# Fitting a Minibinder to an Archaeal Manganese Transport Regulator

Target, a manganese transport regulator from Archaea: MTTQTREDYLRALYILDEEKGMLKSSDVAAYLRVSKPSVSEMARHLAGEGLVKSAPYSKLAFTPKGKRIAAKLTSKHRIIELFLKRVLKRSDAFIHEEAHRLEHAFSDESVQRLRKMLGNPKTDPHGKPIPQ

Starting design, a 75-residue minibinder: HKELYKEIKRLEGFIEIVEDAIEDAKQRKAATEAKGKSEDNLEQVKALELGIYMLYLAKANFEKQIKENEEEIAQ

The target site was largely helical. It comprised a hydrophobic patch (F83, V87, L88, L114, M117), an adjoining helix and loop from R101 to S107, and a polar stretch from T2 to Q4. Binder helices 1 and 2 lay across it. All structures and effects described here were predicted; none was measured.

Each candidate was made from the template, the best design up to that point, and compared with it. Residues below belong to the binder unless identified as the target's.

## The hydrophobic patch and the adjoining loop

With V18→W, the modelled interface deteriorated sharply. V18, on helix 1, had only grazed target M117, and the model found no reliable placement for the candidate. Tryptophan probably needed more room than this position offered.

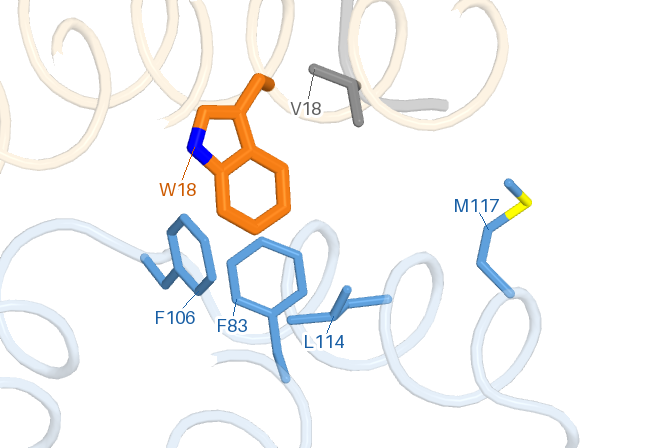
V18→W is shown near target F83, F106, L114 and M117, with the old side chain gray, the new one orange and target residues blue. The close-ups each come from a single predicted structure, whose polar contacts are dashed; the text goes by what most predictions agree on, which may be fewer bonds.

F14→G was computed to be strongly unfavorable. The helix 1 phenylalanine had rested against target M117, and without it the binding arrangement became uncertain. Glycine removes nonpolar surface and loosens helices, and either effect could have contributed.

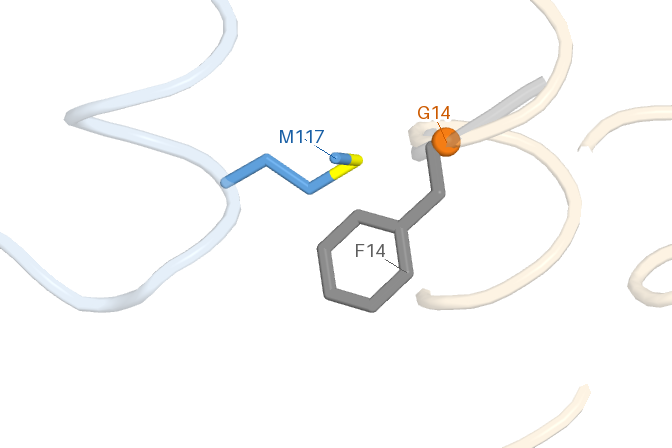
F14→G is overlaid on the template's pose beside target M117.

G51→Y made the design much less likely to bind, by the model. G51, on helix 2, had lightly touched target L102, A105 and F106. No dependable complex emerged, but glycine permits close approach, so an aromatic ring may have forced the surfaces apart.

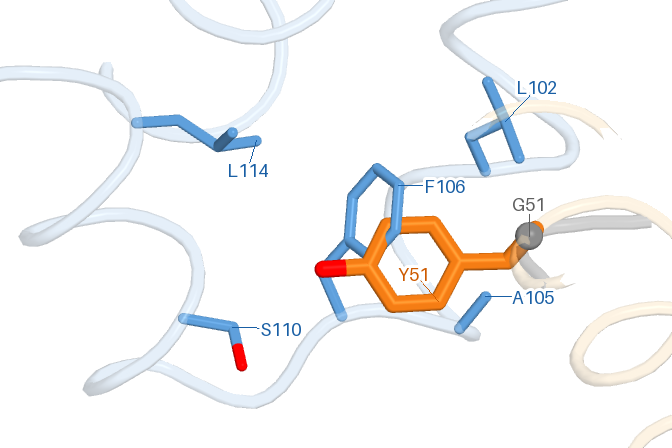
G51→Y is overlaid on the template's pose near target L102, A105 and F106.

The combination R28→M, E43→Q, Q44→R and F62→H was expected to hurt greatly. R28 and Q44 had hydrogen-bonded to the backbone of target A105 and H104, respectively, while E43 had brushed target Q4 and F62 had covered target V87 and M117. Methionine could not replace arginine's hydrogen bond, and histidine brought polarity to a nonpolar contact. The candidate's placement was uncertain, and no single change could be blamed.

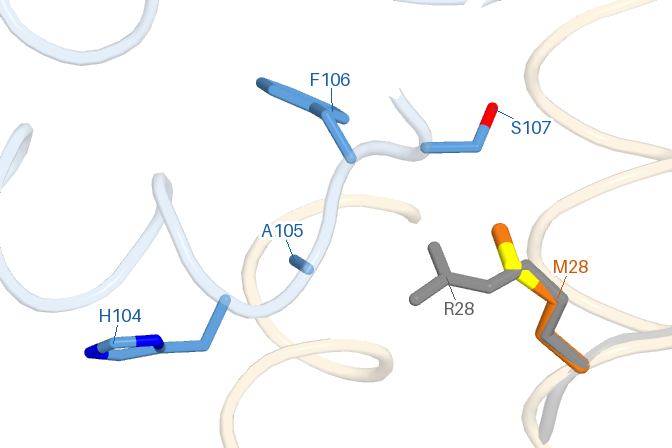
R28→M is overlaid on the template's pose beside target H104 through S107.

F14→V was computed to be unfavorable, though less severely than glycine. Whether valine still reached target M117 remained unresolved. It plausibly preserved some of phenylalanine's nonpolar surface, but too little.

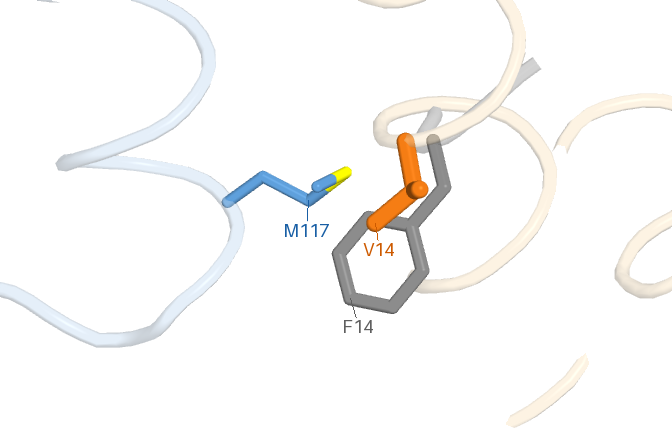
F14→V is shown beside target M117.

The modelled interface deteriorated with F14→Y, V18→L, R28→T and A47→M. F14 and V18 had faced target M117, R28 had bonded to the backbone of target A105, and A47, on helix 2, had nestled against target H104 and A105. The new contacts could not be assigned. Threonine may have been too short, or methionine too large for the space alanine occupied.

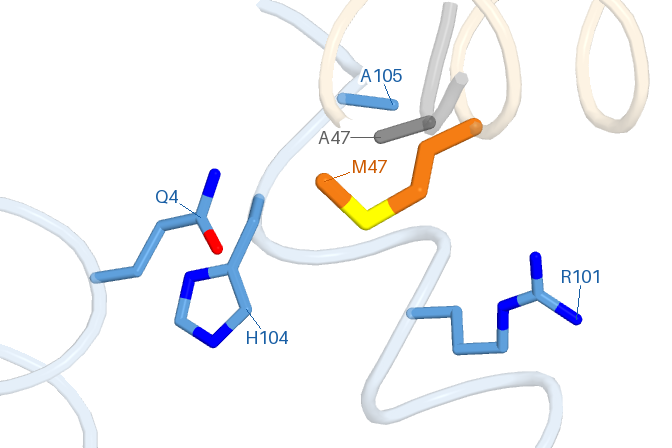
A47→M is shown among target Q4, R101, H104 and A105.

G51→P was expected to hurt. The model no longer placed this position convincingly beside target L102, A105 and F106. Proline adds bulk and disrupts helical hydrogen bonding, yet it cost less than tyrosine, suggesting that size mattered particularly here.

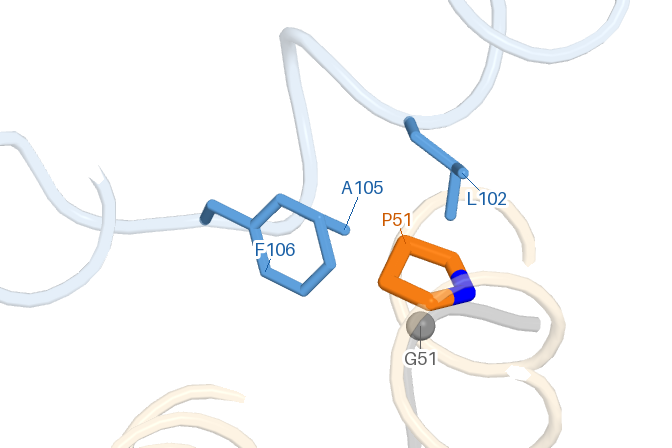
G51→P is overlaid on the template's pose near target L102, A105 and F106.

## The central contacts and the polar rim

Together, A21→W, A47→W, L50→M and M54→Y were computed to be highly unfavorable. A21 had skimmed target S110, and A47 had met target H104 and A105. L50 had lain against target R101 and L102, and M54 against target L84, L88 and L102. The added rings may have overcrowded the interface, although there was no trustworthy pose to confirm this.

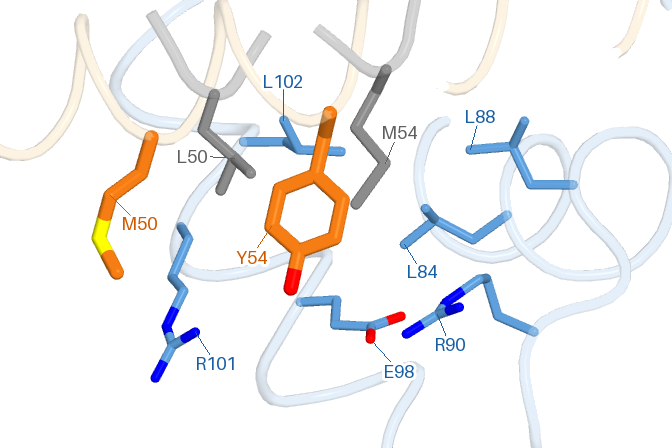
M54→Y and L50→M are shown near target L84, L88, R101 and L102.

A candidate carrying F14→L, D20→N, D24→K and A58→G was less likely to bind, by the model. On helix 1, D20 had contacted target R113, and D24 had hydrogen-bonded to target S107 and S110. Removing negative charge and adding lysine near an arginine may have been costly. So might trimming F14 and A58, which had met target M117 and F83, respectively; the new geometry was unclear.

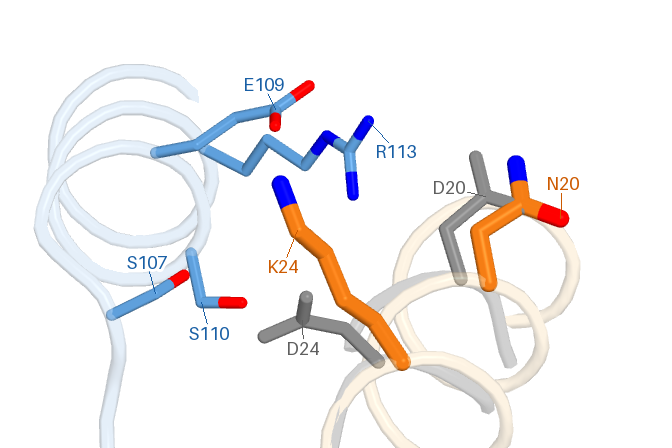
D24→K and D20→N are overlaid on the template's pose near target S107, S110 and R113.

F14→L, D20→N, R28→M and A47→E were jointly expected to hurt. The original residues had engaged target M117, R113, A105 and H104, whereas their replacements could not be located reliably. Loss of the R28 hydrogen bond and a charge in the snug A47 site were possible causes, alongside the changes shared with the preceding candidate.

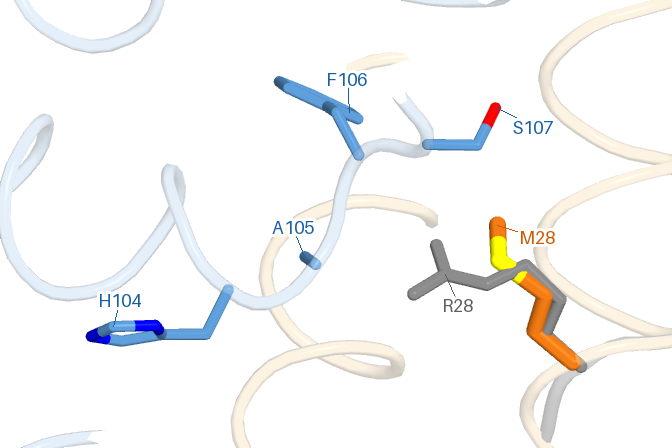
R28→M is superimposed on the template's pose next to target H104 through S107.

Under F14→S, D24→T, D40→L and L48→F, the modelled interface deteriorated markedly. On helix 2, D40 had contacted target T2, and L48 target A105. Serine offered little to replace the F14 ring against target M117, and threonine may not have reproduced the D24 hydrogen bonds. The model settled on no clear arrangement, and these effects could not be separated.

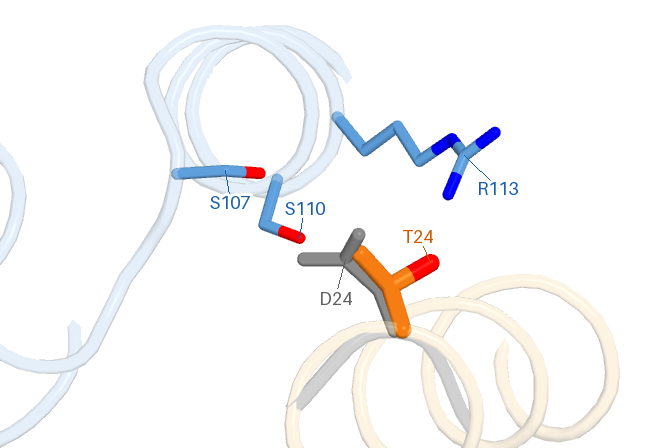
D24→T is overlaid on the template's pose near target S107, S110 and R113.

G51→W was computed to be strongly unfavorable. As with tyrosine, the light contact with target L102, A105 and F106 gave way to an ill-defined complex. The results at this position were consistent with a tight space that penalized large rings most.

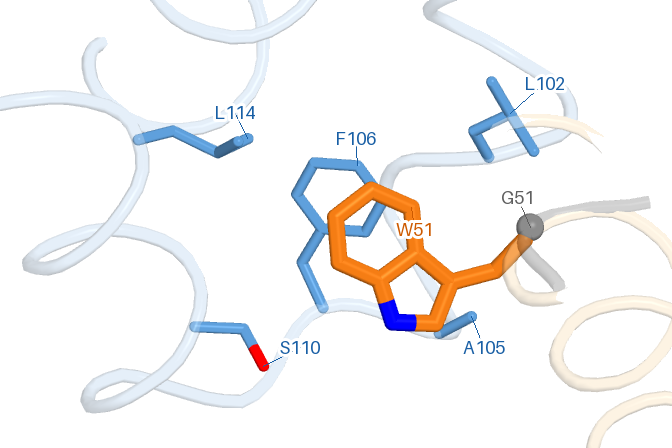
G51→W is shown among target L102, A105, F106, S110 and L114.

D20→K, D24→E, D40→M and L50→R left the design less likely to bind, by the model. Positive side chains replaced the residues that had faced target R113 and R101, so repulsion was a reasonable inference, though the new pose was uncertain. The D24 bonds to target S107 and S110 and the D40 contact with target T2 may also have suffered.

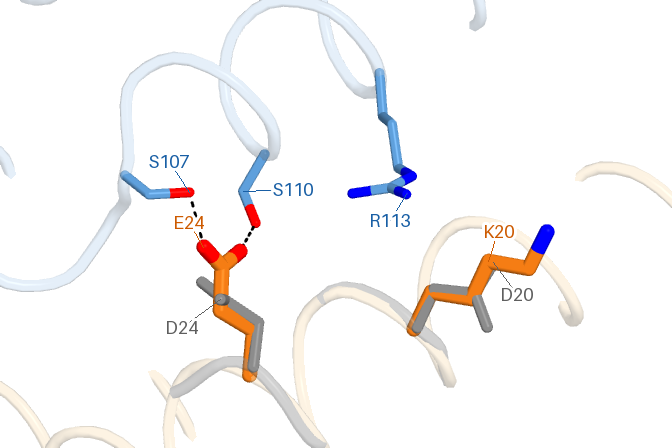
D24→E and D20→K are shown near target S107, S110 and R113.

The set R28→F, E43→H, Q44→H and L57→N was expected to hurt. R28 and Q44 had bonded to the target backbone, while E43 and L57 had made glancing contact with target Q4 and L88, respectively. The replacements' contacts were undetermined. Phenylalanine's side chain cannot donate a hydrogen bond, which offered one possible explanation.

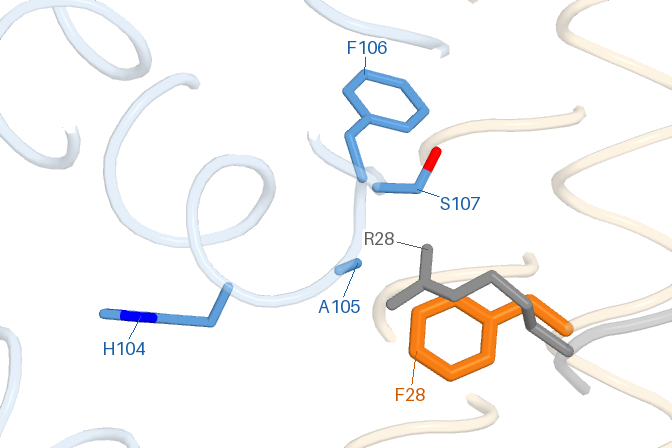
R28→F is shown beside target H104 through S107.

## The face of helix 2

With F14→M, A47→E, M54→N and A58→M, the modelled interface deteriorated greatly. M54 had sat among target leucines, a setting probably ill suited to polar asparagine, and A58 had fitted against target F83, where methionine may have been crowded. The F14 contact with target M117 and the A47 contact with target H104 and A105 were also at stake. No credible pose distinguished these possibilities, and the starting design remained the template.

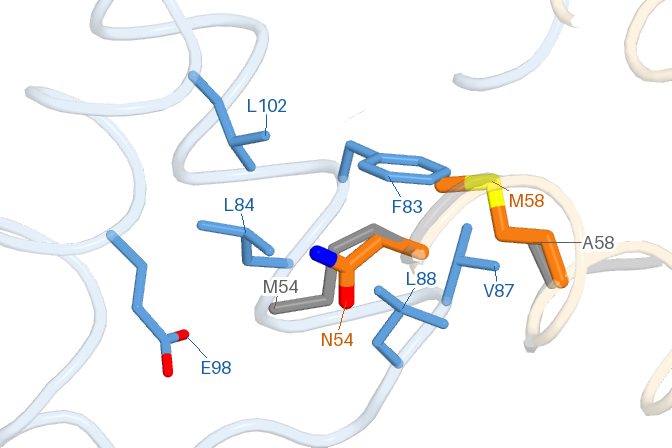
A58→M and M54→N are overlaid on the template's pose near target F83, L84, L88 and L102.

L48→V, L50→E, A58→S and K64→E were computed to be strongly favorable, and this candidate became the template. L50 had lain against target R101 and L102; E50 kept the contact with target R101 and formed a salt bridge to it. Where L48 had pressed on target A105, V48 only brushed target H104 and A105. Position 58 exchanged target F83 for target L88, and position 64 had no persistent contact before or after.

The binder also shifted. F14 gained packing against target F83, V87 and L114, while D24 lost its hydrogen bonds to target S107 and S110, and R28 left target S107. Charge pairing and fuller burial of F14 plausibly outweighed those losses, but no individual change could be credited.

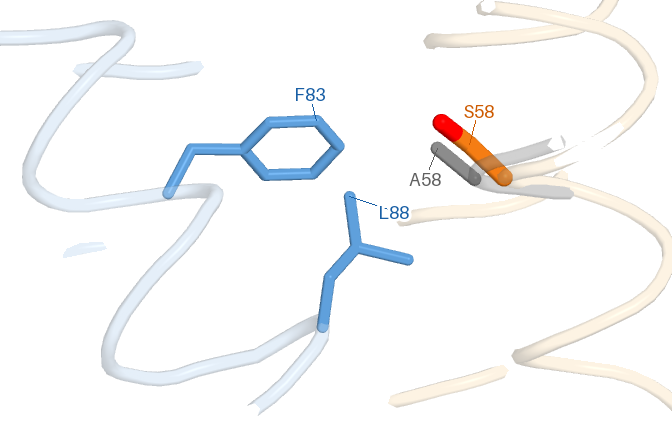
A58→S is shown near target F83 and L88, with the previous binder overlaid on the new pose.

L11→M, D40→S, V48→A and L55→F made the new template far less likely to bind, by the model. D40 had contacted target T2 and hydrogen-bonded to the backbone and side chain of target T3, while L55 had fitted against target L102, A105 and F106. L11 had only grazed target V87, and V48 was similarly peripheral. Serine may have lacked the reach, or phenylalanine the right shape, but the complex was too uncertain to tell.

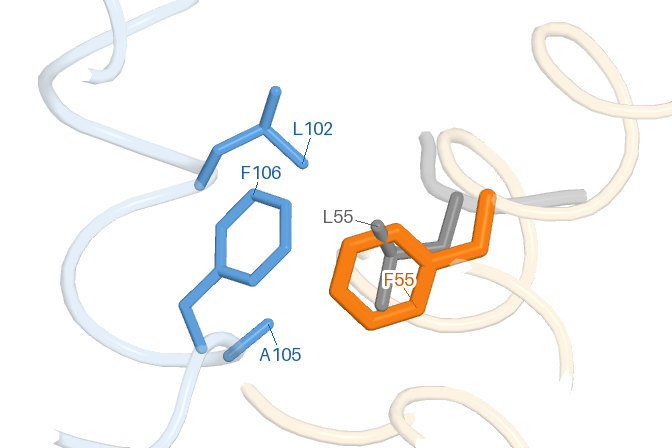
L55→F is shown near target L102, A105 and F106.

The modelled interface improved with F62→L, which was carried into the template. F62 had contacted target F83, V87 and L88, whereas L62 retained only target L88. Nearby, N61 gained a hydrogen bond to the backbone of target L88, and S58 lost its contact with that residue. The smaller, still nonpolar side chain may have let the helix settle more comfortably, since its own contacts did not explain the gain.

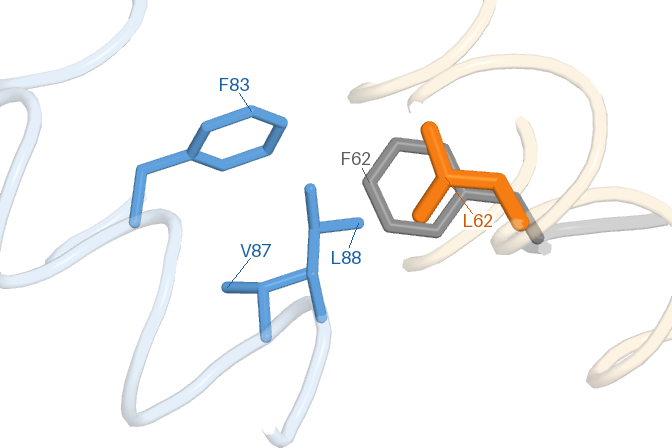
F62→L is shown beside target F83, V87 and L88.

R10→K, V48→M, I52→V and N61→Y were computed to be about neutral, and the template was kept. K10 still grazed target M117 but no longer target V87, and positions 48 and 52 stayed in light contact around target A105. Y61 lay against target L88 and K89 but lacked asparagine's bond to the backbone of target L88. S58 regained target L88, while Q65 lost a hydrogen bond to the backbone of target V87. Added packing may have offset the lost bonds.

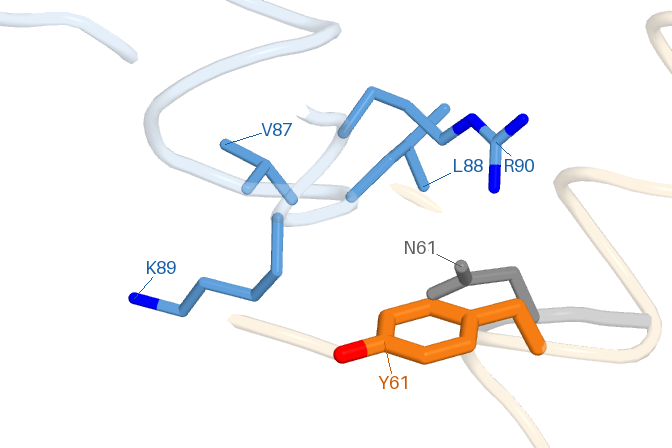
N61→Y is shown beside target V87, L88, K89 and R90.

## The interface as a whole

The best design carried L48→V, L50→E, A58→S, F62→L and K64→E. By the model, it was far more likely to bind than the starting design, and its interface was predicted with confidence.

Its sequence was: HKELYKEIKRLEGFIEIVEDAIEDAKQRKAATEAKGKSEDNLEQVKAVEEGIYMLYLSKANLEEQIKENEEEIAQ

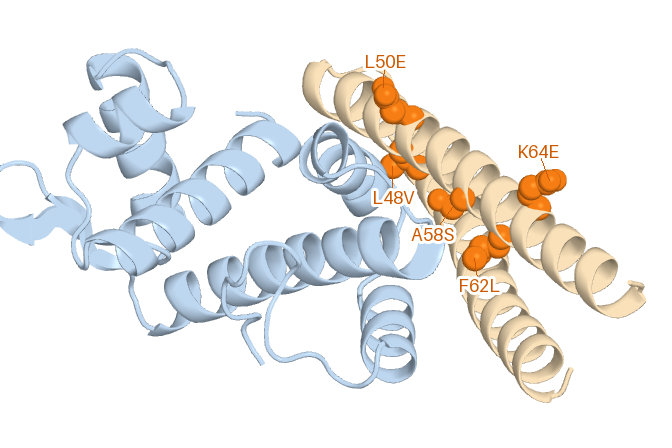
The whole final complex is shown with the target pale blue, the binder pale orange and side chains that differ from the start as orange spheres.

The predictions favored a nonpolar core, with F14 against target F83, V87, L114, M117 and L118, supported by I17, M54 and L55. At position 62, leucine was preferred to phenylalanine. Close approach to the target loop appeared to call for small residues: glycine at 51 most clearly, and alanine at 47 and perhaps 21, although those were changed only in combinations.

Around this core, the favored design paired acids with target arginines, D20 with target R113 and E50 with target R101. R28, N61 and Q65 hydrogen-bonded to the backbone of target A105, L88 and V87, respectively, though the latter two bonds appeared exchangeable for packing. D40 and E43 supplied polar partners for target T2 through Q4.

The predictions argued most directly against shrinking F14, replacing G51 or placing tryptophan at 18. More tentatively, because the evidence came from combined changes, they disfavored positive charges opposite the target arginines, a short polar residue at 54, and removal of the hydrogen-bonding side chains of R28 and D40.